# Side-chain swaps in a nanobody designed against a methyltransferase domain protein

The target is a methyltransferase type 11 domain-containing protein from Burkholderiales.

Target sequence: MAIDTLCADLADWAPPAASVDAVVLVFVHLRPALRTLVHQRLARALVPGGWLLIEAFHPEQLGRPSGGPKEADMLFTHELLRADFAGLLDEVVAWQGEVQLDEGPGHQGAGVVTRWLGRPPT

Starting nanobody, numbered sequentially along the chain: EVQLQESGGGLVQAGGSLRLSCAASGRPISSYIIGWFRQAPGKEREFVAEIFPILDGTYYADSVKGRFTISRDNAKNTVYLQMNSLKPEDTAVYYCAAQSMGRARYQYWGQGTQVTVSS

The two are predicted to dock like this:
């Protein structure tokens, strides 16, 4: 399967409104003001019937050798995600837990992640 | 590609319960978002419930929340809709539908099963 790629600065780019069926963010950690902007831009990029999935480190990851940001405000809770997407997405999945990371030297061993899935209101 | 067949419809008294089944063939249901829709005579087809393959996440229309439960059995390649506390307003043809991950629309539809709730 061929995949088109785009290298862009999330501060300056988002897909057009109502242009994509799905958004998946995997370990995309940003400073809070930029995070909220990016999350809201990506939520608006979904077509009706689309969905958005996030997997990222939870604050309980702090201090673990399996990696991730060192600042708590760059980590993800369900409350934070619910606030970012308020009025844009309805929550479908809210899960946190310990997972075994196997993504290379910086992401090995037990880690604590947040998984969140939302979709535009029907 | 995937084929869907509903069953379990029928006549039931208000306050009663009914369980609908959506049997899939051709492809595993674990590859799809599976939804239930319904259409009453003279009305538009409306969303009822859906289940995601990701962590069995579920989403319900407000009108059925708390009364209906969608669930999945991968071994039987079947999705269920447990309907409790049924009301005459729930009378409709119920359709099972499948949406591929990465698509925003339900693409595959069953033939429907009639549910009639008498007062």
């Amino acid at each position: 399967m061929a995949i088109d790629t785009l290298c862009a600065d999330l501060a300056d780019w988002a897909p057009p409104a109502a242009s994509v069926d799905a958004v998946v963010l995997v370990f995309v950690h940003l400073r809070p003001a930029l995070r909220t902007l990016v999350h809201q831009r990506l939520a608006r990029a979904l077509v009706p019937g689309g969905w958005l999935l996030i997997e990222a480190f939870h604050p309980e990851q702090l201090g673990r050798p399996s990696g991730g940001p060192k600042e708590a405000d760059m980590l993800f809770t369900h409350e934070l995600l619910r606030a970012d997407f308020a009025g844009l997405l309805d929550e479908v999945v809210a899960w946190q837990g310990e997972v075994q990371l196997d993504e290379g030297p910086g992401h090995q061993g037990a880690g604590v992640v947040t998984r969140w899935l939302g979709r535009p209101p029907t | 590609e995937v084929q869907l067949q509903e069953s379990g419809g029928g006549l039931v008294q208000a306050g009663g319960s009914l369980r609908l089944s959506c049997a899939a063939s051709g492809r595993p249901i674990s590859s799809y978002i599976i939804g239930w829709f319904r259409q009453a005579p003279g009305k538009e087809r409306e969303f009822v419930a859906e289940i995601f393959p990701i962590l069995d996440g579920t989403y319900y229309a407000d009108s059925v929340k708390g009364r209906f439960t969608i669930s999945r059995d991968n071994a039987k390649n079947t999705v269920y809709l447990q309907m409790n506390s049924l009301k005459p307003e729930d009378t409709a043809v119920y359709y099972c539908a499948a949406q591929s991950m990465g698509r925003a629309r339900y693409q595959y539809w069953g033939q429907g099963t009639q549910v009639t709730v008498s007062s």

All structures and outcomes described here are computed, and none is measured by experiment.

1. The first round changes binder glutamate 50 to glycine and phenylalanine 52 to valine, both in CDR2. Glu50 forms a salt bridge with target Arg119, and Phe52 rests against target Trp51, Val92, Leu117 and Arg119. When these swaps are introduced, the predicted complex is much weaker, and the starting design remains the parent. The variant has no reliable placement, plausibly because it gives up both a charge pair and a broad aromatic surface.

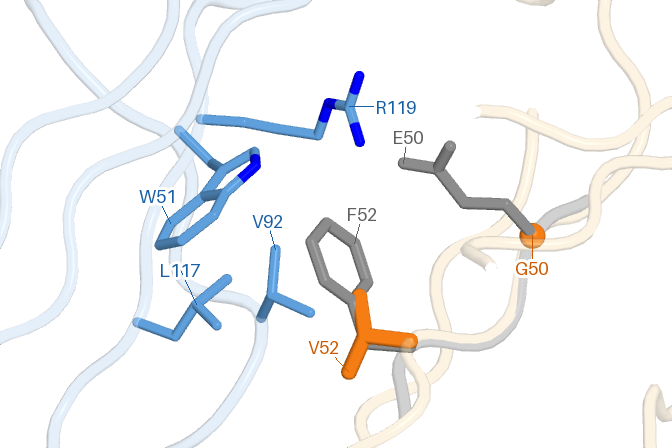
Phenylalanine 52 to valine and glutamate 50 to glycine, overlaid on the parent's pose near target Trp51, Val92, Leu117 and Arg119, with old side chains gray, new ones orange and target residues blue. In every panel, a dashed line is a polar contact in that particular model; the discussion ignores those that don't recur across predictions.

2. Binder leucine 55 goes to isoleucine and tyrosine 59 to proline, again in CDR2. Leu55 contacts target Val93, Trp95 and Arg115, while Tyr59 hydrogen-bonds to target Asp90 and lies against Arg119 and Thr122. With these swaps in place, predicted binding falls sharply. The binding mode becomes uncertain. Proline cannot donate the hydrogen bond and may distort the backbone.

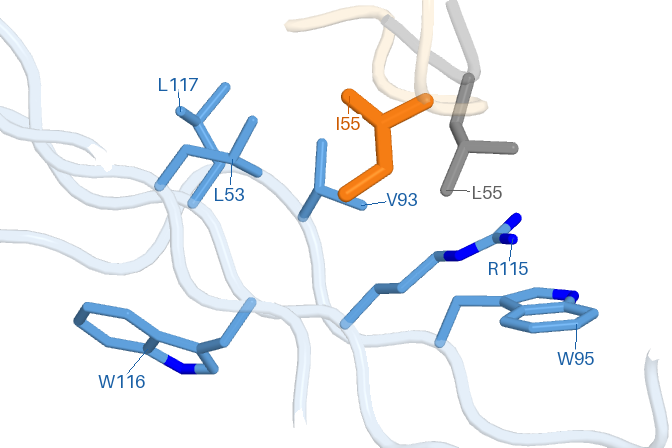
Leucine 55 to isoleucine, with target Leu53, Val93, Trp95, Arg115 and Leu117.

3. This round takes binder phenylalanine 52 to asparagine, leucine 55 to isoleucine and tyrosine 59 to arginine. Together the old residues span the target's strands from Trp95 to Asp90. In comparison to the parent, the variant shows a large loss of predicted affinity. Its contacts cannot be assigned, but asparagine seems a poor match for the hydrophobic patch beneath Phe52.

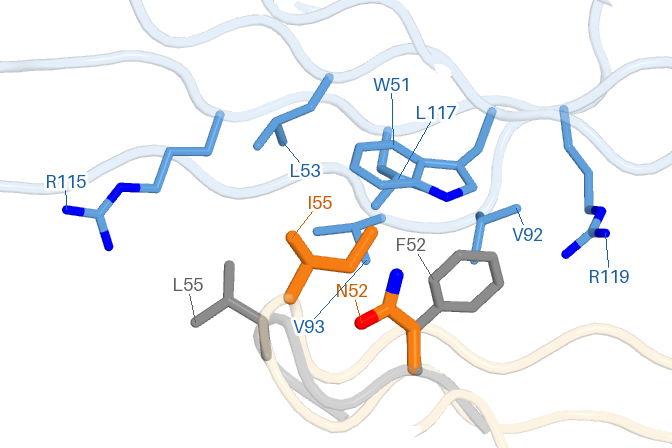
Phenylalanine 52 to asparagine and leucine 55 to isoleucine, overlaid on the parent's pose near target Trp51, Val92, Val93 and Leu117.

4. Binder glutamate 50, the partner of target Arg119, changes to proline, and arginine 103, a CDR3 residue that grazes target Asp21, changes to lysine. The pair seems to hurt predicted binding badly. No dependable complex emerges. Lysine keeps the positive charge, so suspicion falls on proline, which cannot form the salt bridge.

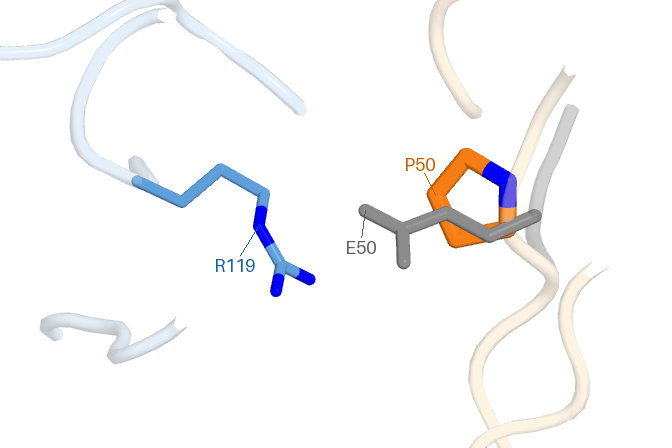
Glutamate 50 to proline, overlaid on the parent's pose beside target Arg119.

5. The swaps are binder glycine 57 to proline in CDR2 and glycine 102 to histidine in CDR3. Gly57 skims target Val92 and Val93, and Gly102 skims target Asp21 and Trp51. Computed binding comes out far weaker than for the parent, with no clear docking position. Such slight contacts do not explain the loss, although proline may forbid a loop shape that glycine allows.

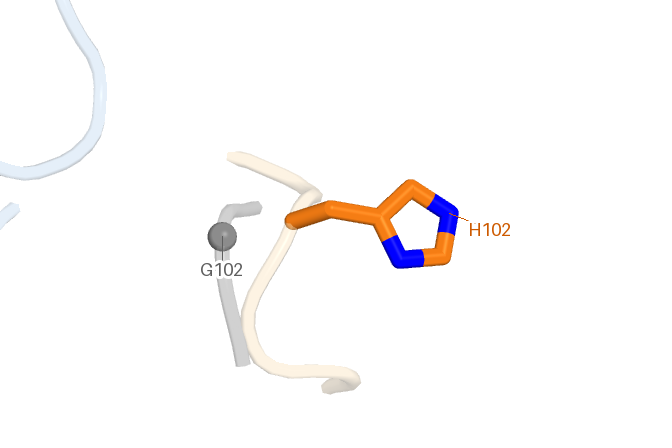
Glycine 102 to histidine, overlaid on the parent's pose, with no target residue near enough to draw.

6. In CDR2, binder isoleucine 54 goes to proline and threonine 58 to leucine. Ile54 sits against target Leu53 and Leu117, whereas Thr58 only brushes target Val92. When both are introduced, the modelled complex is much weaker. Its geometry is unresolved, but proline could both shorten the hydrophobic reach and bend the loop.

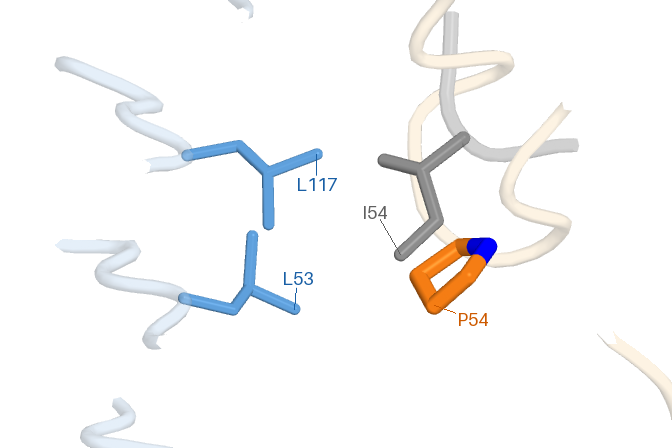
Isoleucine 54 to proline, with target Leu53 and Leu117.

7. Binder tyrosine 59, which bonds to target Asp90, changes to histidine, and glycine 102, at the fringe near target Asp21 and Trp51, changes to glutamine. With these in place, predicted binding rises, and the variant becomes the parent. His59 keeps the hydrogen bond and the contact with Arg119, and trades Thr122 for Val92. Binder framework residue Phe47 now meets target Thr122, while Gln102 only grazes Asp21. A smaller ring that still donates a hydrogen bond may let the surfaces settle together, though neither swap can be credited alone.

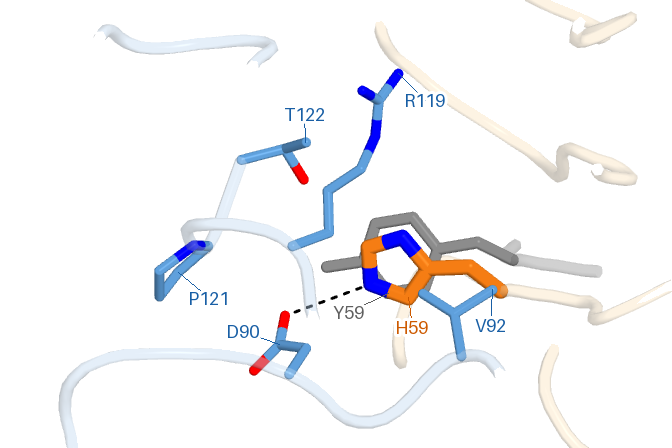
Tyrosine 59 to histidine, with target Asp90, Val92, Arg119 and Thr122.

8. Binder phenylalanine 52 goes to asparagine and threonine 58 to isoleucine. Phe52 covers the patch around target Trp51, and in this parent Thr58 shares a backbone hydrogen bond with target Val92. The variant shows a steep loss of predicted affinity and cannot be placed with confidence. Isoleucine could in principle keep a backbone bond, so the missing aromatic ring is the likelier cause.

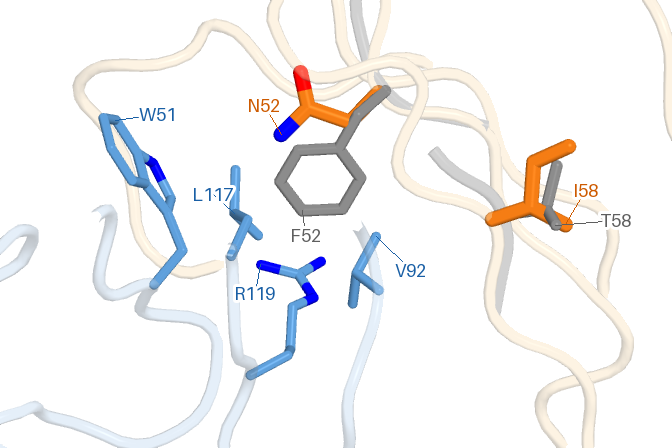
Phenylalanine 52 to asparagine and threonine 58 to isoleucine, overlaid on the parent's pose near target Trp51, Val92, Leu117 and Arg119.

9. This round changes binder isoleucine 54 to proline, leucine 55 to isoleucine and glutamine 102 to aspartate. Ile54 touches target Leu117, Leu55 touches Val93, Trp95 and Arg115, and Gln102 lies just within reach of Asp21. The combination seems very damaging to predicted binding. The interface is undefined, but reshaping adjacent hydrophobic residues may spoil their fit, and aspartate could repel target Asp21.

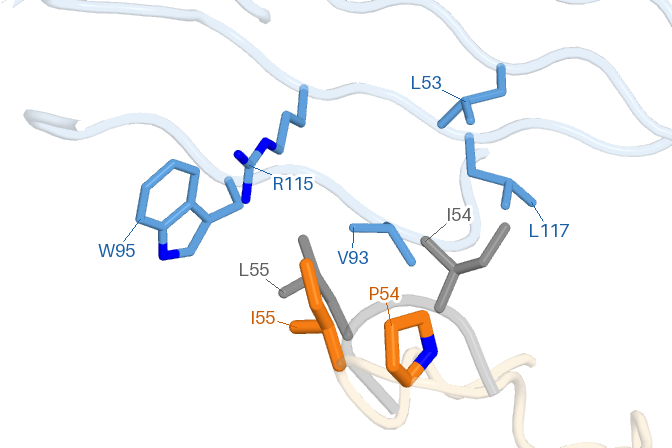
Leucine 55 to isoleucine and isoleucine 54 to proline, with target Leu53, Val93, Trp95 and Leu117.

10. Binder threonine 58, whose backbone bonds to target Val92, goes to valine, and alanine 104, a CDR3 residue nestled against target Asp21 and Gly49, goes to methionine. Modelled binding comes out much weaker than for the parent. No trustworthy arrangement is found. Valine is close to threonine in size, whereas methionine may be too long to fit against the target's loops.

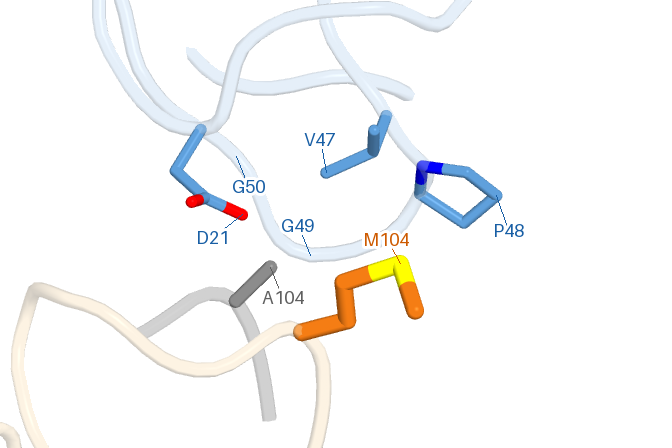
Alanine 104 to methionine, with target Asp21, Val47, Pro48, Gly49 and Gly50.

11. In CDR3, binder glutamine 99 changes to arginine and glutamine 102 back to glycine. Gln99 hydrogen-bonds to target Arg119 and to the backbone of target Gly49, and Gln102 grazes Asp21. When these are introduced, the predicted complex is tighter, and both pass into the new parent. Arg99 keeps the bond to Gly49 but brings its positive charge close to Arg119, which binder Phe52 no longer contacts. Meanwhile binder His59 reaches target Thr122, and the backbone of binder Ala104 bonds to target Asp21. These gains may outweigh the repulsion, which nearby binder Glu50 could also soften.

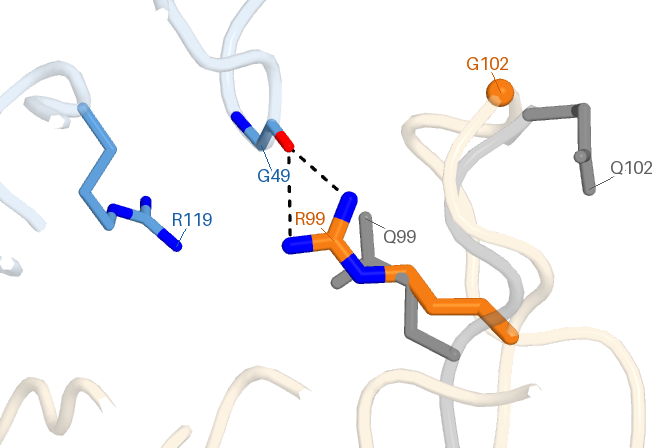
Glutamine 99 to arginine and glutamine 102 to glycine, with target Gly49 and Arg119.

12. Binder isoleucine 54, resting on target Leu117, goes to valine, and arginine 103, marginally touching target Asp21, goes to histidine. With these in place, computed binding drops steeply, and the pose is uncertain. Valine shortens a hydrophobic contact and histidine largely removes a charge near an aspartate, but these modest contacts hardly explain so large a loss.

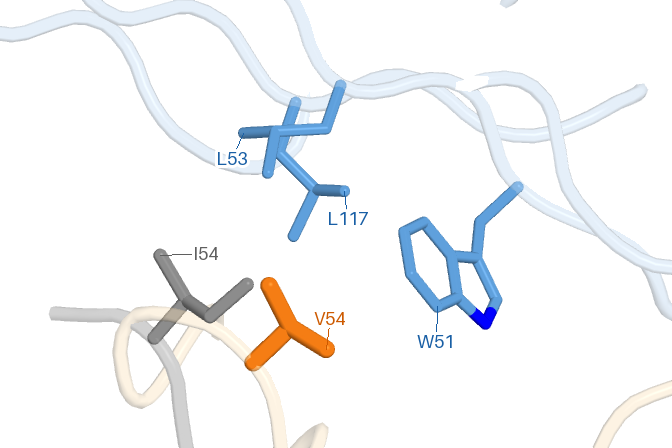
Isoleucine 54 to valine, with target Trp51, Leu53 and Leu117.

13. Binder histidine 59 changes to asparagine and arginine 99 to tyrosine. His59 bonds to target Asp90 and meets Val92, Arg119 and Thr122, while Arg99 bonds to the Gly49 backbone. In comparison to the parent, the variant shows a large loss of predicted affinity. It finds no convincing position. Asparagine can donate a hydrogen bond but lacks a ring's packing surface, and rigid tyrosine may be unable to aim at Gly49.

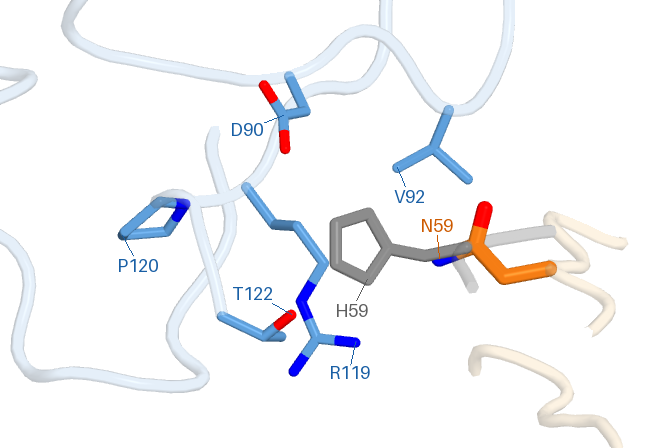
Histidine 59 to asparagine, with target Asp90, Val92, Arg119 and Thr122.

14. This round takes binder histidine 59 back to tyrosine, glycine 102 to serine and arginine 103 to lysine. His59 holds the bond to target Asp90, and the other two only skirt target Asp21. The set seems to help predicted binding, and the variant becomes the parent. Tyr59 bonds to Asp90, lies against Val92 and Arg119, and adds a hydrogen bond to the Thr122 backbone. Ser102 and Lys103 stay peripheral. The added bond may explain the gain, but since round 7 improves with the opposite swap, the preferred ring probably depends on its surroundings. The tolerance of Lys103 here also points to proline as the problem in round 4.

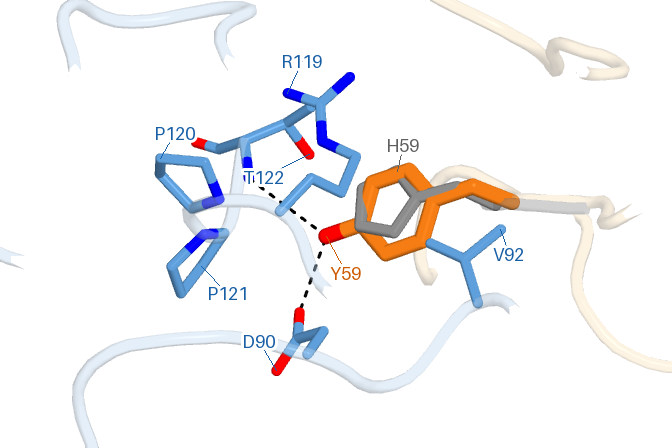
Histidine 59 to tyrosine, with target Asp90, Val92, Arg119 and Thr122.

15. Binder glutamate 50 goes to aspartate, tyrosine 59 to methionine and alanine 104 to leucine. Glu50 pairs with target Arg119, Tyr59 bonds to Asp90 and Thr122, and Ala104 fits against Asp21 and Gly49. Predicted binding comes out far weaker than for the parent, without a credible pose. Aspartate may fall short of Arg119, methionine cannot replace tyrosine's hydrogen bonds, and leucine may crowd the target's loops.

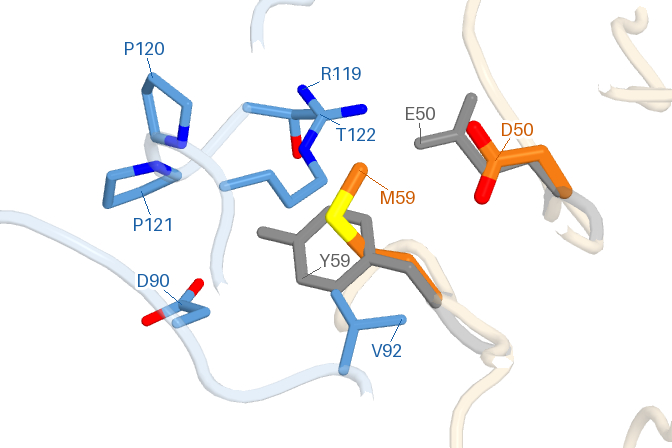
Tyrosine 59 to methionine and glutamate 50 to aspartate, overlaid on the parent's pose near target Asp90, Val92, Arg119 and Thr122.

16. Binder glycine 57, which skims target Val92 and Val93, changes to valine, and tyrosine 59, bonded to target Asp90 and Thr122, changes to tryptophan. When these are introduced, the modelled complex is much weaker. The new contacts are unknown, but valine may lack room beside the strand, and tryptophan is bulkier than tyrosine and holds its donor elsewhere.

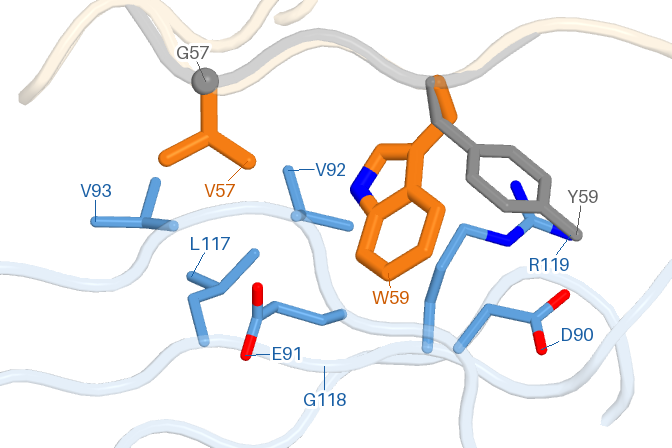
Tyrosine 59 to tryptophan and glycine 57 to valine, overlaid on the parent's pose near target Asp90, Val92, Val93 and Arg119.

17. Binder isoleucine 54, on target Leu117, goes to leucine, and tyrosine 59, lying among target Asp90, Val92, Arg119 and Thr122, goes to serine. With these in place, predicted binding falls sharply. Here the contacts can be read. Leu54 shifts from Leu117 to target Leu53, Ser59 retains only a faint touch on Arg119, and binder Ala104 loses its bond to target Asp21. A hydroxyl apparently does little without the ring that carries it to Asp90.

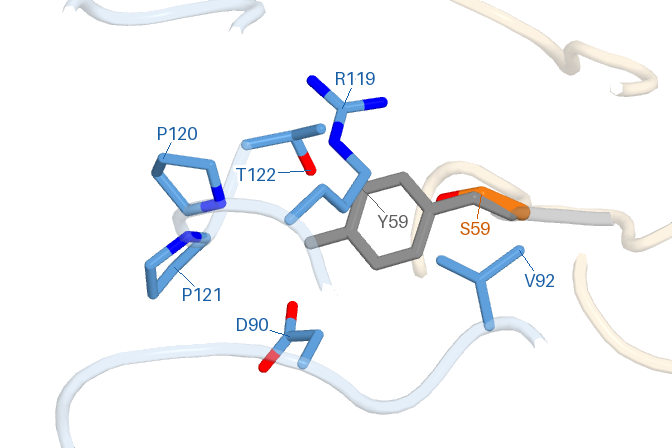
Tyrosine 59 to serine, with target Asp90, Val92, Arg119 and Thr122.

18. The swaps are binder isoleucine 54 to arginine, tyrosine 59 to arginine and serine 102 to leucine. Ile54 contacts target Leu117, Tyr59 bonds to Asp90 and Thr122, and Ser102 grazes Asp21. The variant shows a large loss of predicted affinity and has no well-defined binding mode. Arg54 would put a charge on a hydrophobic surface, and Arg59, though able to pair with Asp90, would sit beside target Arg119.

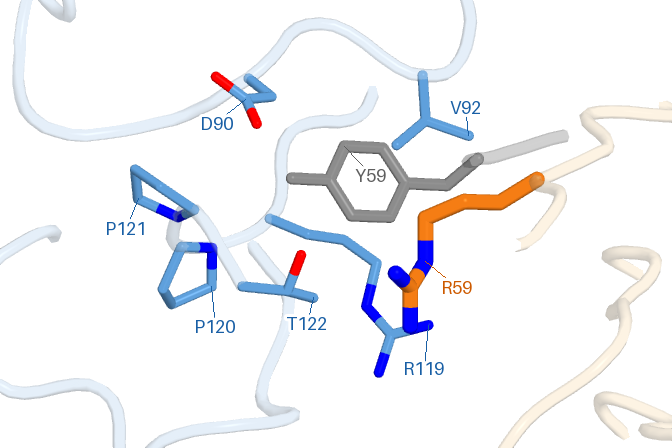
Tyrosine 59 to arginine, with target Asp90, Val92, Arg119 and Thr122.

The best design overall is that of round 14. It has a confidently modelled interface and is predicted to bind far better than the starting nanobody, from which it differs by glutamine 99 to arginine, glycine 102 to serine and arginine 103 to lysine.

Final sequence: EVQLQESGGGLVQAGGSLRLSCAASGRPISSYIIGWFRQAPGKEREFVAEIFPILDGTYYADSVKGRFTISRDNAKNTVYLQMNSLKPEDTAVYYCAARSMSKARYQYWGQGTQVTVSS

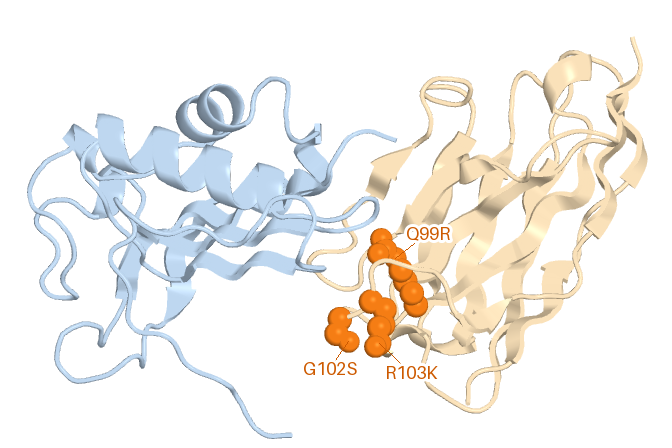
The whole final complex, with the target pale blue, the binder pale orange and the side chains that differ from the start as orange spheres.

Because every round combines swaps, preferences at single positions remain inferences. In CDR2, the predictions favor Glu50 as the charged partner of target Arg119, and the hydrophobic Phe52, Ile54 and Leu55 over target Trp51, Val92, Val93, Trp95 and Leu117. Binder position 59 appears to need a ring that donates a hydrogen bond to target Asp90, either tyrosine or histidine. Binder Phe47 adds a contact with target Thr122.

In CDR3, the predictions favor a long, flexible donor at position 99 for the target's Gly49 backbone, with arginine in the best design. They also favor keeping Met101, never varied, against target Trp51, and the small Ala104 against target Asp21 and Gly49. Peripheral position 102 accepts glycine, glutamine or serine, and 103 accepts arginine or lysine. The changes to avoid, judging by the predicted losses, are proline in CDR2, a shortened or missing acid at 50, polar or reshaped side chains over the hydrophobic patch, loss or enlargement of the ring at 59, and added bulk at 57 or 104.